The target was a serine hydrolase family protein from the Patescibacteria group.

Target sequence: MNQPKNCLVVHGCPGDEESLMDLSERTYTKHWIPWIRRELNARGIPTQVPLLPEPWAPVYEKFKAEFEKYPVNESTILIGHSCGGAFLVRWLGDTKQKIDTLILVAPWKIPDPDKVGRDAYYTYPIDETIPERVGRIVMFTADDEEEDGKKSVEIFHAALGGELIELPGHGHFTMDSMGTDEFPELLSAIL

Starting minibinder sequence: SENFMDTLDLTKKQIDSLQDAVQNLHVEVYEKGGLTVDNPKAQDIIKEFGLTDEQFETVKSYVV

The two are predicted to dock like this:
Amino acid sequence: MNQPKNCLVVHGCPGDEESLMDLSERTYTKHWIPWIRRELNARGIPTQVPLLPEPWAPVYEKFKAEFEKYPVNESTILIGHSCGGAFLVRWLGDTKQKIDTLILVAPWKIPDPDKVGRDAYYTYPIDETIPERVGRIVMFTADDEEEDGKKSVEIFHAALGGELIELPGHGHFTMDSMGTDEFPELLSAIL
Amino acid sequence: SENFMDTLDLTKKQIDSLQDAVQNLHVEVYEKGGLTVDNPKAQDIIKEFGLTDEQFETVKSYVV
């Protein structure tokens, strides 16, 4: 089997406060994402991070329109962080797209009660036939993840199967929780 | 198979910095017509890292 040829990383969703920040200061494309992009690109795996519109107020169809500007095929690796994981699972179900590998990092599926619009974004049914079209599924969670995050990964794993990897002290896989921008376990899962 | 990034005659640290510089510029100009090789800041990156315009376009295709 040939090696995967490209990767896309779909970032998470911040709170409304980031709508007022300069794009360069916003956090949702940071954390480990620049590190994995650099590591994969240096290894000859083109890795791009789509800038999804207004992620503090996620709208699936707007995310889809931006995401679909990027090449996805049967050799593609898709990585989703938090709400980006929820996007990818919905998108794969809707499009029936075949890919090489799906990796979900702290994926989220439970609407935040305090955030407007999140209910519509998260309450889609998961297409349980996705594993028939994806060569490999990996899910990361942490022992100190929030209760709704733990429930969220359980929802995805029950529906999709795949490898479930629990890491110590990673929280929601943010810079503040991990204390580092490096994520060697993710790189190992890809190589 | 040949890895493009290895062809740039740059250290790993320089390659990391190059990718960050290109990504940061991409973000800066995303809503202002997008990143082109003719952008003055793109030319500054090309000069700093000793690239050709073609090499810059290839790096751009990895990070944009």
């Amino acid at each position: 089997m040939n090696q995967p040829k490209n990767c896309l990383v779909v970032h998470g969703c911040p709170g409304d406060e980031e709508s007022l920040m300069d794009l360069s200061e916003r956090t949702y494309t940071k954390h480990w994402i620049p590190w994995i992009r650099r590591e994969l690109n240096a290894r000859g795996i083109p890795t791009q991070v789509p800038l999804l519109p207004e992620p503090w107020a996620p709208v699936y169809e707007k995310f889809k329109a931006e995401f679909e500007k990027y090449p996805v095929n049967e050799s593609t690796i898709l990585i989703g962080h938090s709400c980006g994981g929820a996007f990818l699972v919905r998108w794969l179900g809707d499009t029936k797209q075949k890919i090489d590998t799906l990796i979900l990092v702290a994926p989220w599926k439970i609407p935040d009660p305090d955030k407007v619009g999140r209910d519509a974004y998260y309450t889609y049914p998961i297409d349980e036939t996705i594993p028939e079209r994806v060569g490999r599924i990996v899910m990361f969670t942490a022992d100190d993840e929030e209760e709704d995050g733990k429930k969220s990964v359980e929802i995805f794993h029950a529906a999709l199967g795949g490898e479930l990897i629990e890491l110590p002290g990673h929280g929601h896989f943010t810079m503040d929780s991990m204390g580092t921008d490096e994520f060697p376990e993710l790189l190992s899962a890809i190589l | 198979s040949e890895n493009f990034m290895d062809t740039l005659d740059l250290t790993k640290k320089q390659i990391d910095s190059l990718q960050d510089a290109v990504q940061n510029l991409h973000v800066e100009v995303y809503e202002k017509g997008g990143l082109t090789v003719d952008n003055p800041k793109a030319q500054d990156i090309i000069k700093e890292f000793g690239l050709t315009d073609e090499q810059f376009e290839t790096v751009k295709s990895y990070v944009v």

All structures and binding changes described here were predicted by a computer model, and none was measured.

## Variant 1: D16→W and H26→I

Both substitutions fell in the binder's second helix, where D16 lay against target R38, close to the like-charged target E39, and H26 only grazed target L51. Carrying the pair, the binder was predicted to interact more weakly with the target than the starting design did. The variant could not be placed reliably, so its contacts were unknown. A bulky tryptophan may have suited the charged surface poorly, but the two effects could not be separated. The starting design remained the current lead.

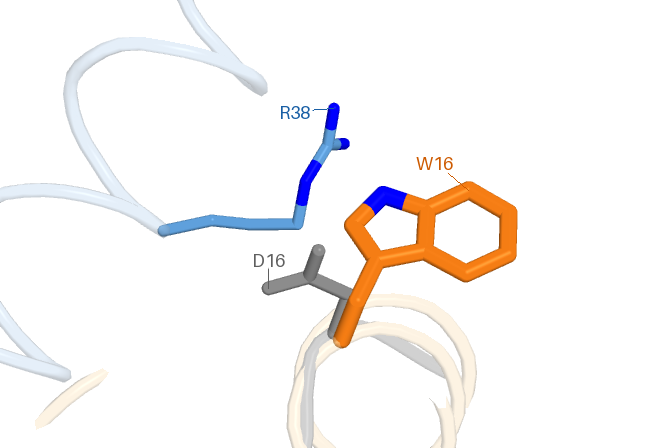
D16→W near target R38, with the variant overlaid on the earlier design's pose and the old side chain in gray, the new one in orange and target residues in blue. Here and below, any dashes link polar atoms that lie close in one sampled model; a bond that most other predictions lack is treated as absent in the text.

## Variant 2: Q23→Y

Binder Q23, in helix 2, rested against target R37. Q23→Y was highly favorable for predicted binding, and the variant became the current lead.

The tyrosine kept the R37 contact and also reached target V49, touching it and forming a hydrogen bond to its backbone. Elsewhere, binder V27 gained target L51 and binder Y62 gained target G44, while binder V63 lost R37. The gain probably came from pairing a broad ring, which can lie along an arginine side chain, with a hydroxyl held far enough out to meet the backbone.

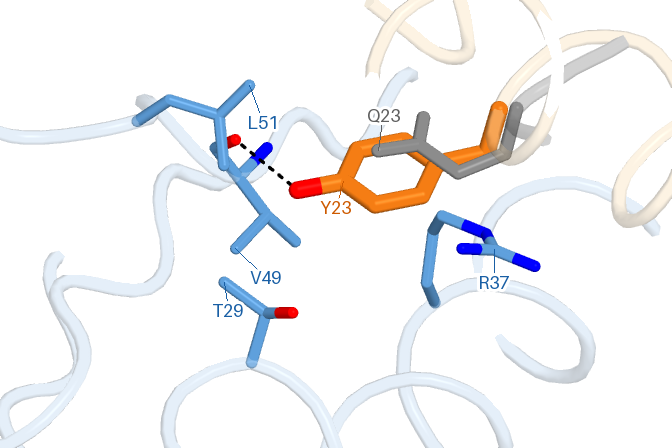
Q23→Y shown with target T29, R37, V49 and L51.

## Variant 3: Q19→K

In helix 2, binder Q19 contacted target R38 and N41, with hydrogen bonds to N41 and to the R38 backbone. In the prediction, the Q19→K mutant looked like a large step backward from the current lead, and it was dropped. No dependable binding arrangement emerged. The likely cause was a positive charge placed beside target R37 and R38, where it would be repelled.

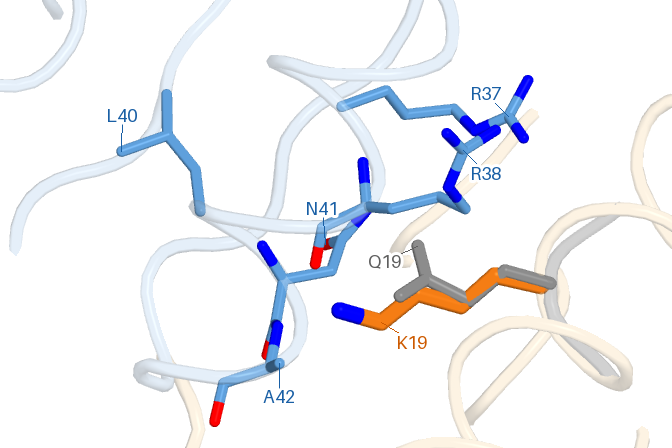
Q19→K among target R37, R38, N41 and A42, with the variant overlaid on the earlier design's pose.

## Variant 4: Q19→E and Y62→E

Binder Q19, the partner of target R38 and N41, was replaced together with Y62 in helix 4. That tyrosine lay against target N41, G44 and P46 and shared a main-chain hydrogen bond with target T47. Predicted binding after these substitutions was much weaker, and the current lead was kept.

The model did not settle on how the variant would sit. Although glutamate might seem a natural partner for the nearby arginines, partly burying a charge is costly, and the loss of the Y62 ring removed a broad contact surface. Either could have been responsible.

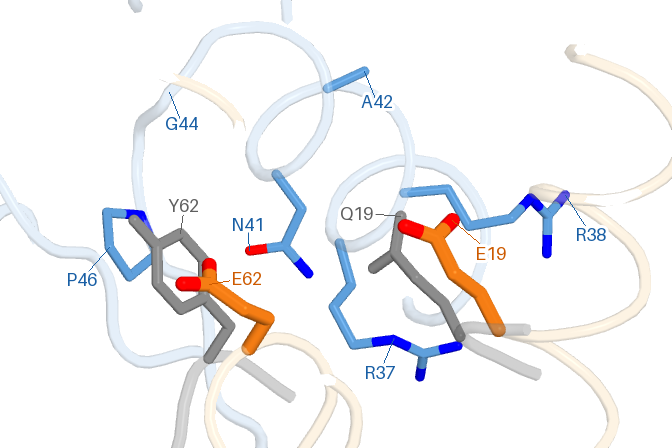
Y62→E and Q19→E with target R38, N41, G44 and P46.

## Variant 5: D16→S and Y23→L

Binder D16 sat against target R38, and binder Y23 bridged target R37 and V49. With serine and leucine in their places, the modelled interaction was far weaker than that of the current lead, which was retained. The variant's position on the target was uncertain. Leucine lacks both the reach and the hydroxyl of tyrosine, and serine gave up a negative charge beside an arginine, so both substitutions may have contributed.

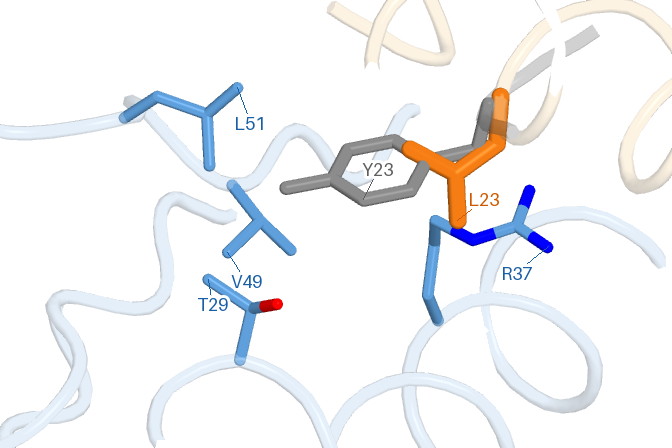
Y23→L with target T29, R37, V49 and L51.

## Variant 6: Q14→E and Y23→Q

Binder Q14, in helix 2, had no consistent contact with the target, whereas binder Y23 engaged target R37 and V49. The combination was strongly unfavorable for predicted binding and was not carried forward.

Binder E14 likewise stayed clear of the target. The restored glutamine touched only R37, losing both interactions with V49, and a new hydrogen bond between binder Y62 and target N41, involving the backbone, evidently did not compensate. Because variant 2 had isolated the opposite exchange, removal of the tyrosine was the probable cause.

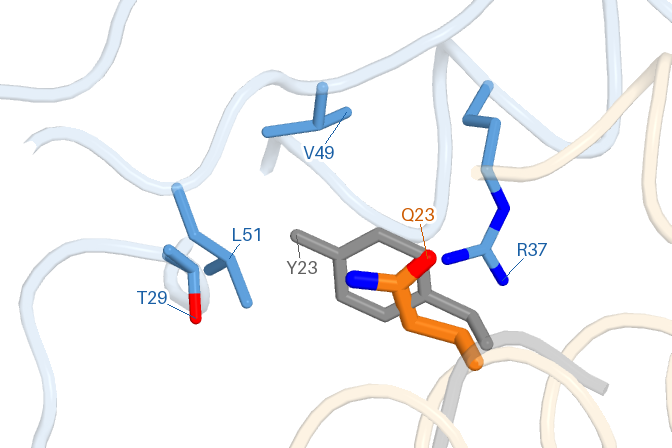
Y23→Q alongside target R37 and V49, with T29 and L51 also drawn.

## Variant 7: Y23→E and Y30→W

Two tyrosines of the binder's second helix were replaced. Y23 contacted target R37 and V49, while Y30 lay against target L51 and E66 and formed hydrogen bonds to E66 and the L51 backbone. The double mutant looked like a major setback in the model, and the current lead stood.

No trustworthy pose was obtained. Glutamate could in principle pair with R37 but would offer V49 little nonpolar surface, and tryptophan would not reproduce the Y30 hydroxyl. The share of each was unresolved.

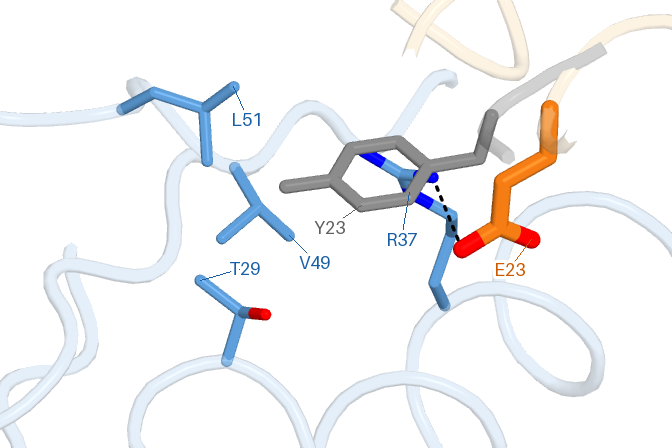
Y23→E with target T29, R37, V49 and L51.

## Variant 8: Q19→M and E28→L

Binder Q19 made close contacts and hydrogen bonds with target R38 and N41, and binder E28, farther along helix 2, had no lasting partner on the target. Binding after the two substitutions was predicted to be stronger, and this variant became the current lead.

M19 still lay against R38 and N41, now without hydrogen bonds, and L28 brushed target L23 and S24. Binder D16 was no longer close to target E39, while binder K12 and Y62 lost contact with target A42 and G44, respectively. The glutamine's hydrogen bonds thus appeared dispensable. Taken with variants 3 and 4, this suggested that position 19 suited an uncharged, flexible side chain, although L28 may have supplied some of the gain.

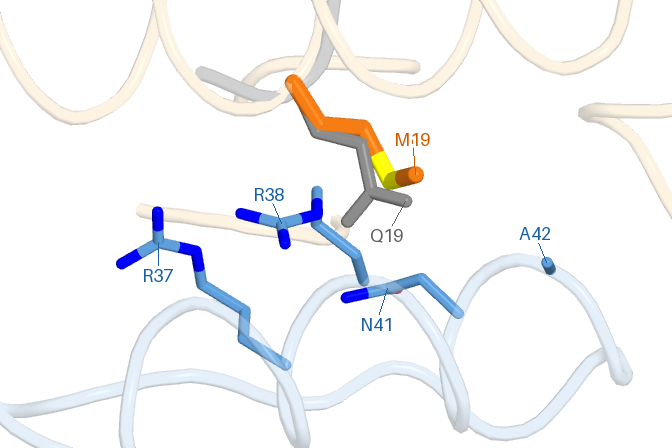
Q19→M with target R37, R38, N41 and A42.

## Variant 9: D16→S and V64→G

Binder D16 touched target R38, and the binder's C-terminal V64 made a backbone hydrogen bond with target Y70. Carrying D16→S and V64→G, the binder formed a far weaker predicted interaction than the current lead, and both were discarded. The model could not locate the variant with confidence. Serine again removed the charge next to R38, and glycine may have loosened the end of the chain, but neither explanation was tested alone.

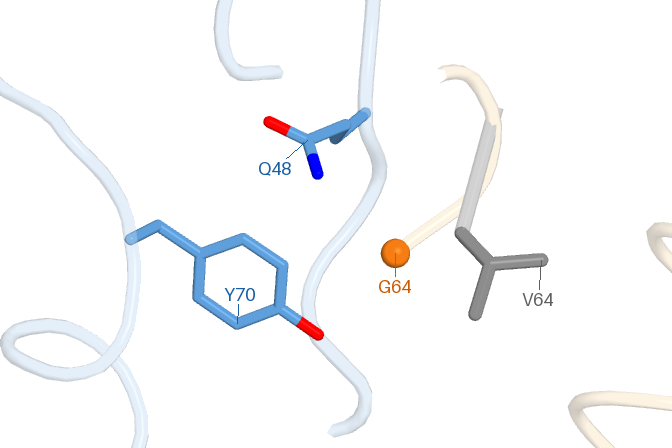
V64→G near target Q48 and Y70, with the variant overlaid on the earlier design's pose.

## Variant 10: D16→P and Y62→H

Binder D16 lay beside target R38, while binder Y62 covered target N41 and P46 and was hydrogen-bonded to target T47 through the main chain. These substitutions were unfavorable for computed binding, so the current lead was unchanged.

P16 still touched R38. H62 kept the P46 and T47 interactions but traded close packing against N41 for a backbone hydrogen bond. Binder K12 lost its salt bridge to target E39, and binder Y30 no longer packed against target E66. Proline may have disturbed helix 2, and the smaller histidine ring probably covered less of the target.

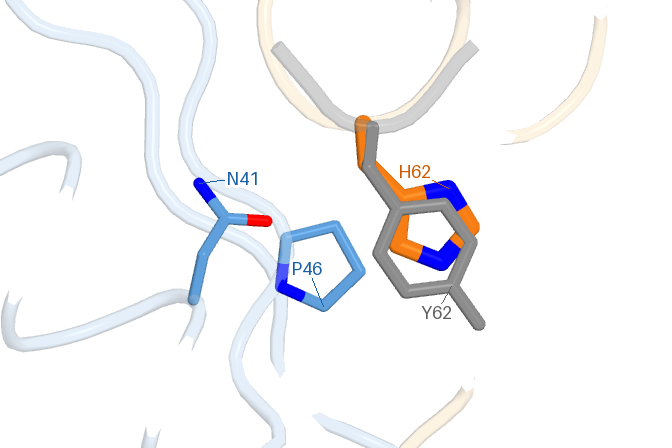
Y62→H with target N41 and P46.

## Variant 11: Y23→W and E31→F

Binder Y23 spanned target R37 and V49, and binder E31, in the loop after helix 2, made no persistent contact. By the model's estimate, this mutant was a large step down from the current lead, and it was set aside.

W23 touched target T29, P34 and V49 and formed a hydrogen bond to T29, but it lost R37 and the bond to the V49 backbone. F31 reached target L52 and P53. Binder Y30 gained a hydrogen bond to the backbone of target L51, while binder H26 lost contact with that residue. The new contacts apparently could not replace those of the tyrosine, although F31 may also have shifted the binder unfavorably.

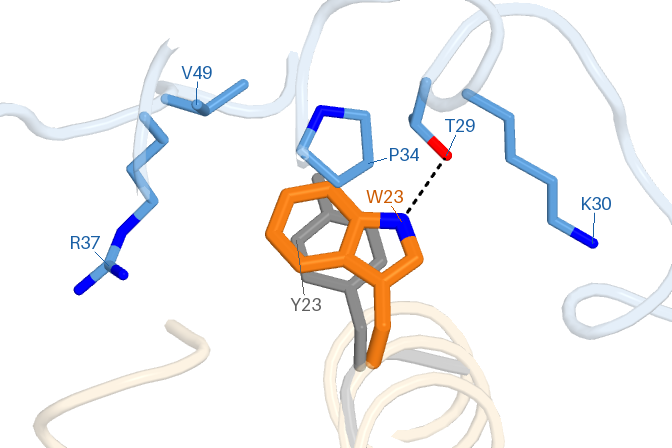
Y23→W with target T29, P34, R37 and V49, with the old binder overlaid on the new pose.

## Variant 12: D16→E and Y30→Q

Binder D16 contacted target R38, and binder Y30 lay against target L51 and E66, with a hydrogen bond to the latter. Expected binding after the substitutions was much weaker, and neither was kept. The variant's placement was too uncertain to assign contacts. Since glutamate preserved the charge at position 16, loss of the Y30 ring was a plausible cause, but the longer acid might also have fitted poorly.

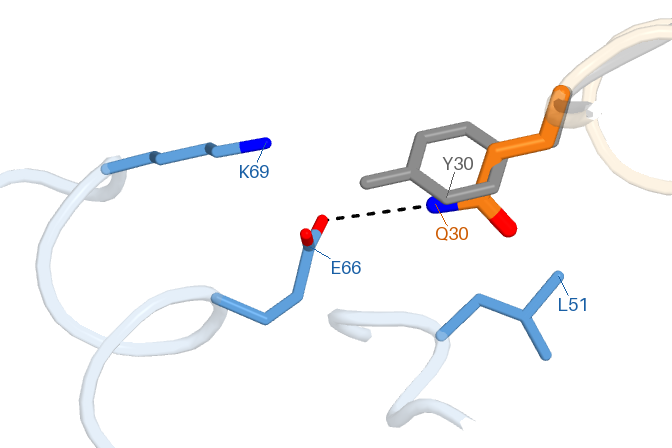
Y30→Q with target L51, E66 and K69.

## Variant 13: M5→F and I15→F

Binder M5, in helix 1, touched target N41, whereas binder I15, in helix 2, did not consistently reach the target. With phenylalanine at both positions, the predicted interaction was stronger than that of the current lead, which this variant replaced.

F5 kept the N41 contact, and F15 settled against target R38, N41 and A42. Next to it, binder D16 gained a salt bridge with R38. The larger ring at position 15 probably filled space that isoleucine had left open, though its effect was not separated from that of F5.

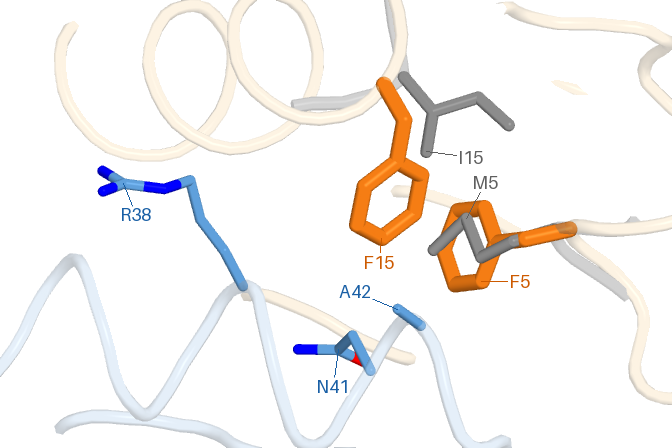
I15→F and M5→F with target R38, N41 and A42.

## Variant 14: V27→A and Y30→L

In helix 2, binder V27 rested on target L23 and L51, and binder Y30 engaged target L51 and E66. The pair of substitutions was unfavorable for modelled binding and was not adopted.

A27 only skimmed the two target leucines, and L30 kept L51 but lost E66 entirely. Binder H26 also lost L51, and the contact with target G44 passed from binder N3 to binder Y62. The smaller side chains probably left this nonpolar patch less well covered, and leucine could not replace the hydrogen bond to E66.

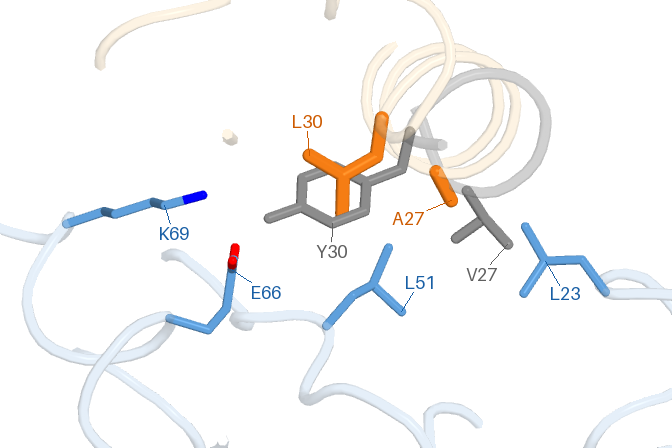
Y30→L and V27→A with target L23, L51, E66 and K69.

## Variant 15: D16→W

Binder D16 now both touched target R38 and formed a salt bridge with it. The D16→W mutant looked far worse than the current lead in the prediction and was rejected.

Tryptophan still lay against R38 but could not pair with its charge, and the salt bridge between binder K12 and target E39 also disappeared. This single substitution suggested that charge pairing mattered more here than added bulk, consistent with variant 1.

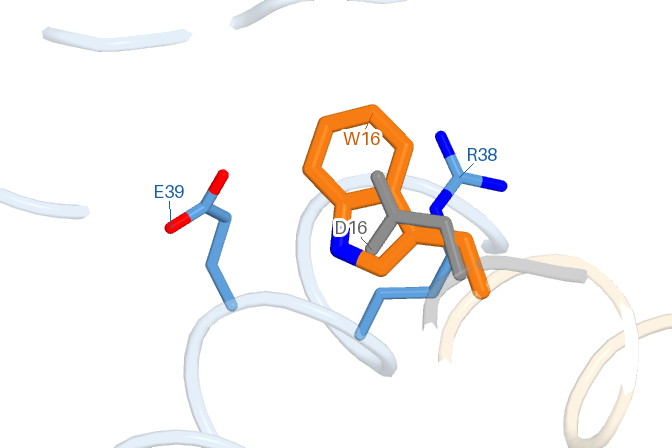
D16→W with target R38 and E39.

## Variant 16: F5→L and Y23→L

Binder F5 contacted target N41, and binder Y23 lay across target R37 and V49, hydrogen-bonded to the V49 backbone. Predicted binding after the two leucine substitutions was much weaker, and the current lead was retained. No reliable complex was found. As in variant 5, leucine at binder position 23 could not supply the hydrogen bond, a likely cause, although F5→L may have added to the loss.

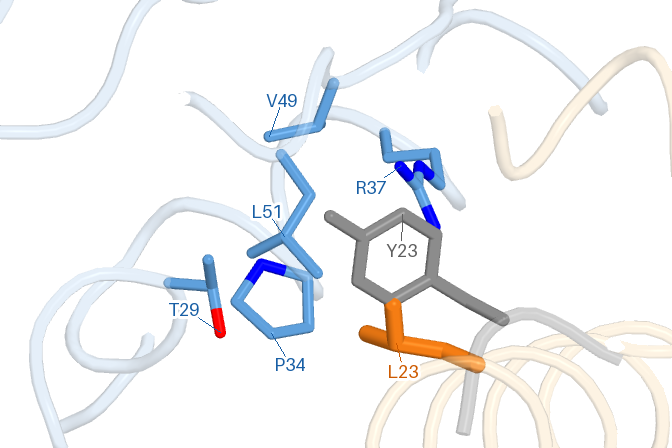
Y23→L with target T29, P34, R37, V49 and L51.

## Overall best design and target preferences

Variant 13 was the best design overall. It carried M5→F, I15→F, Q19→M, Q23→Y and E28→L, had a confidently modelled interface, and was predicted to bind far more strongly than the starting design.

Final sequence: SENFFDTLDLTKKQFDSLMDAVYNLHVLVYEKGGLTVDNPKAQDIIKEFGLTDEQFETVKSYVV

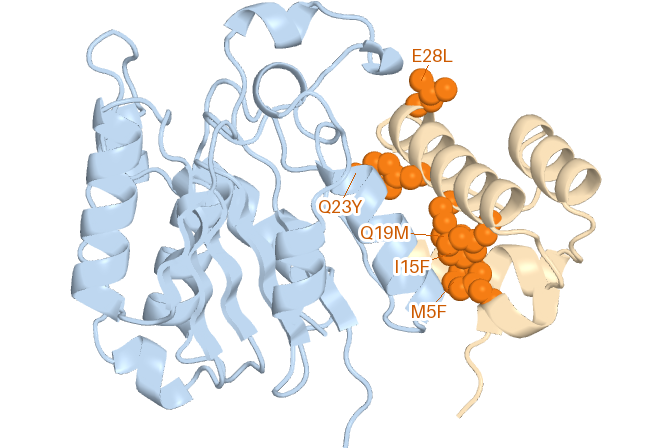
The whole final complex, with the target in pale blue, the binder in pale orange and the side chains that differ from the start as orange spheres.

The predictions favored an interface carried mainly by the binder's second helix. The clearest preference was for tyrosine at binder position 23, with its ring against target R37 and a hydrogen bond to the backbone of target V49. Every variant with glutamine, leucine, glutamate or tryptophan in its place fared much worse, though each also carried a second substitution.

Around target R38, N41 and A42, the favored design placed sizeable uncharged side chains, namely binder F5, F15 and M19, whose individual contributions were not isolated. Salt bridges accompanied this patch, from binder D16 to target R38, binder D20 to target R37 and R38, and binder K12 to target E39. No variant that replaced D16 improved predicted binding, while D20 and K12 were never varied.

At the far end of the helix, the predictions favored keeping binder V27 against target L23 and L51, and binder Y30 for both ring contact and a hydrogen bond to target E66. They also favored retaining binder Y62 over target N41 and P46. The clearest substitutions to avoid were lysine at binder position 19 and tryptophan at 16. Paired substitutions also argued against proline at 16, smaller side chains at 27, 30 or 62, and glycine at the C-terminus.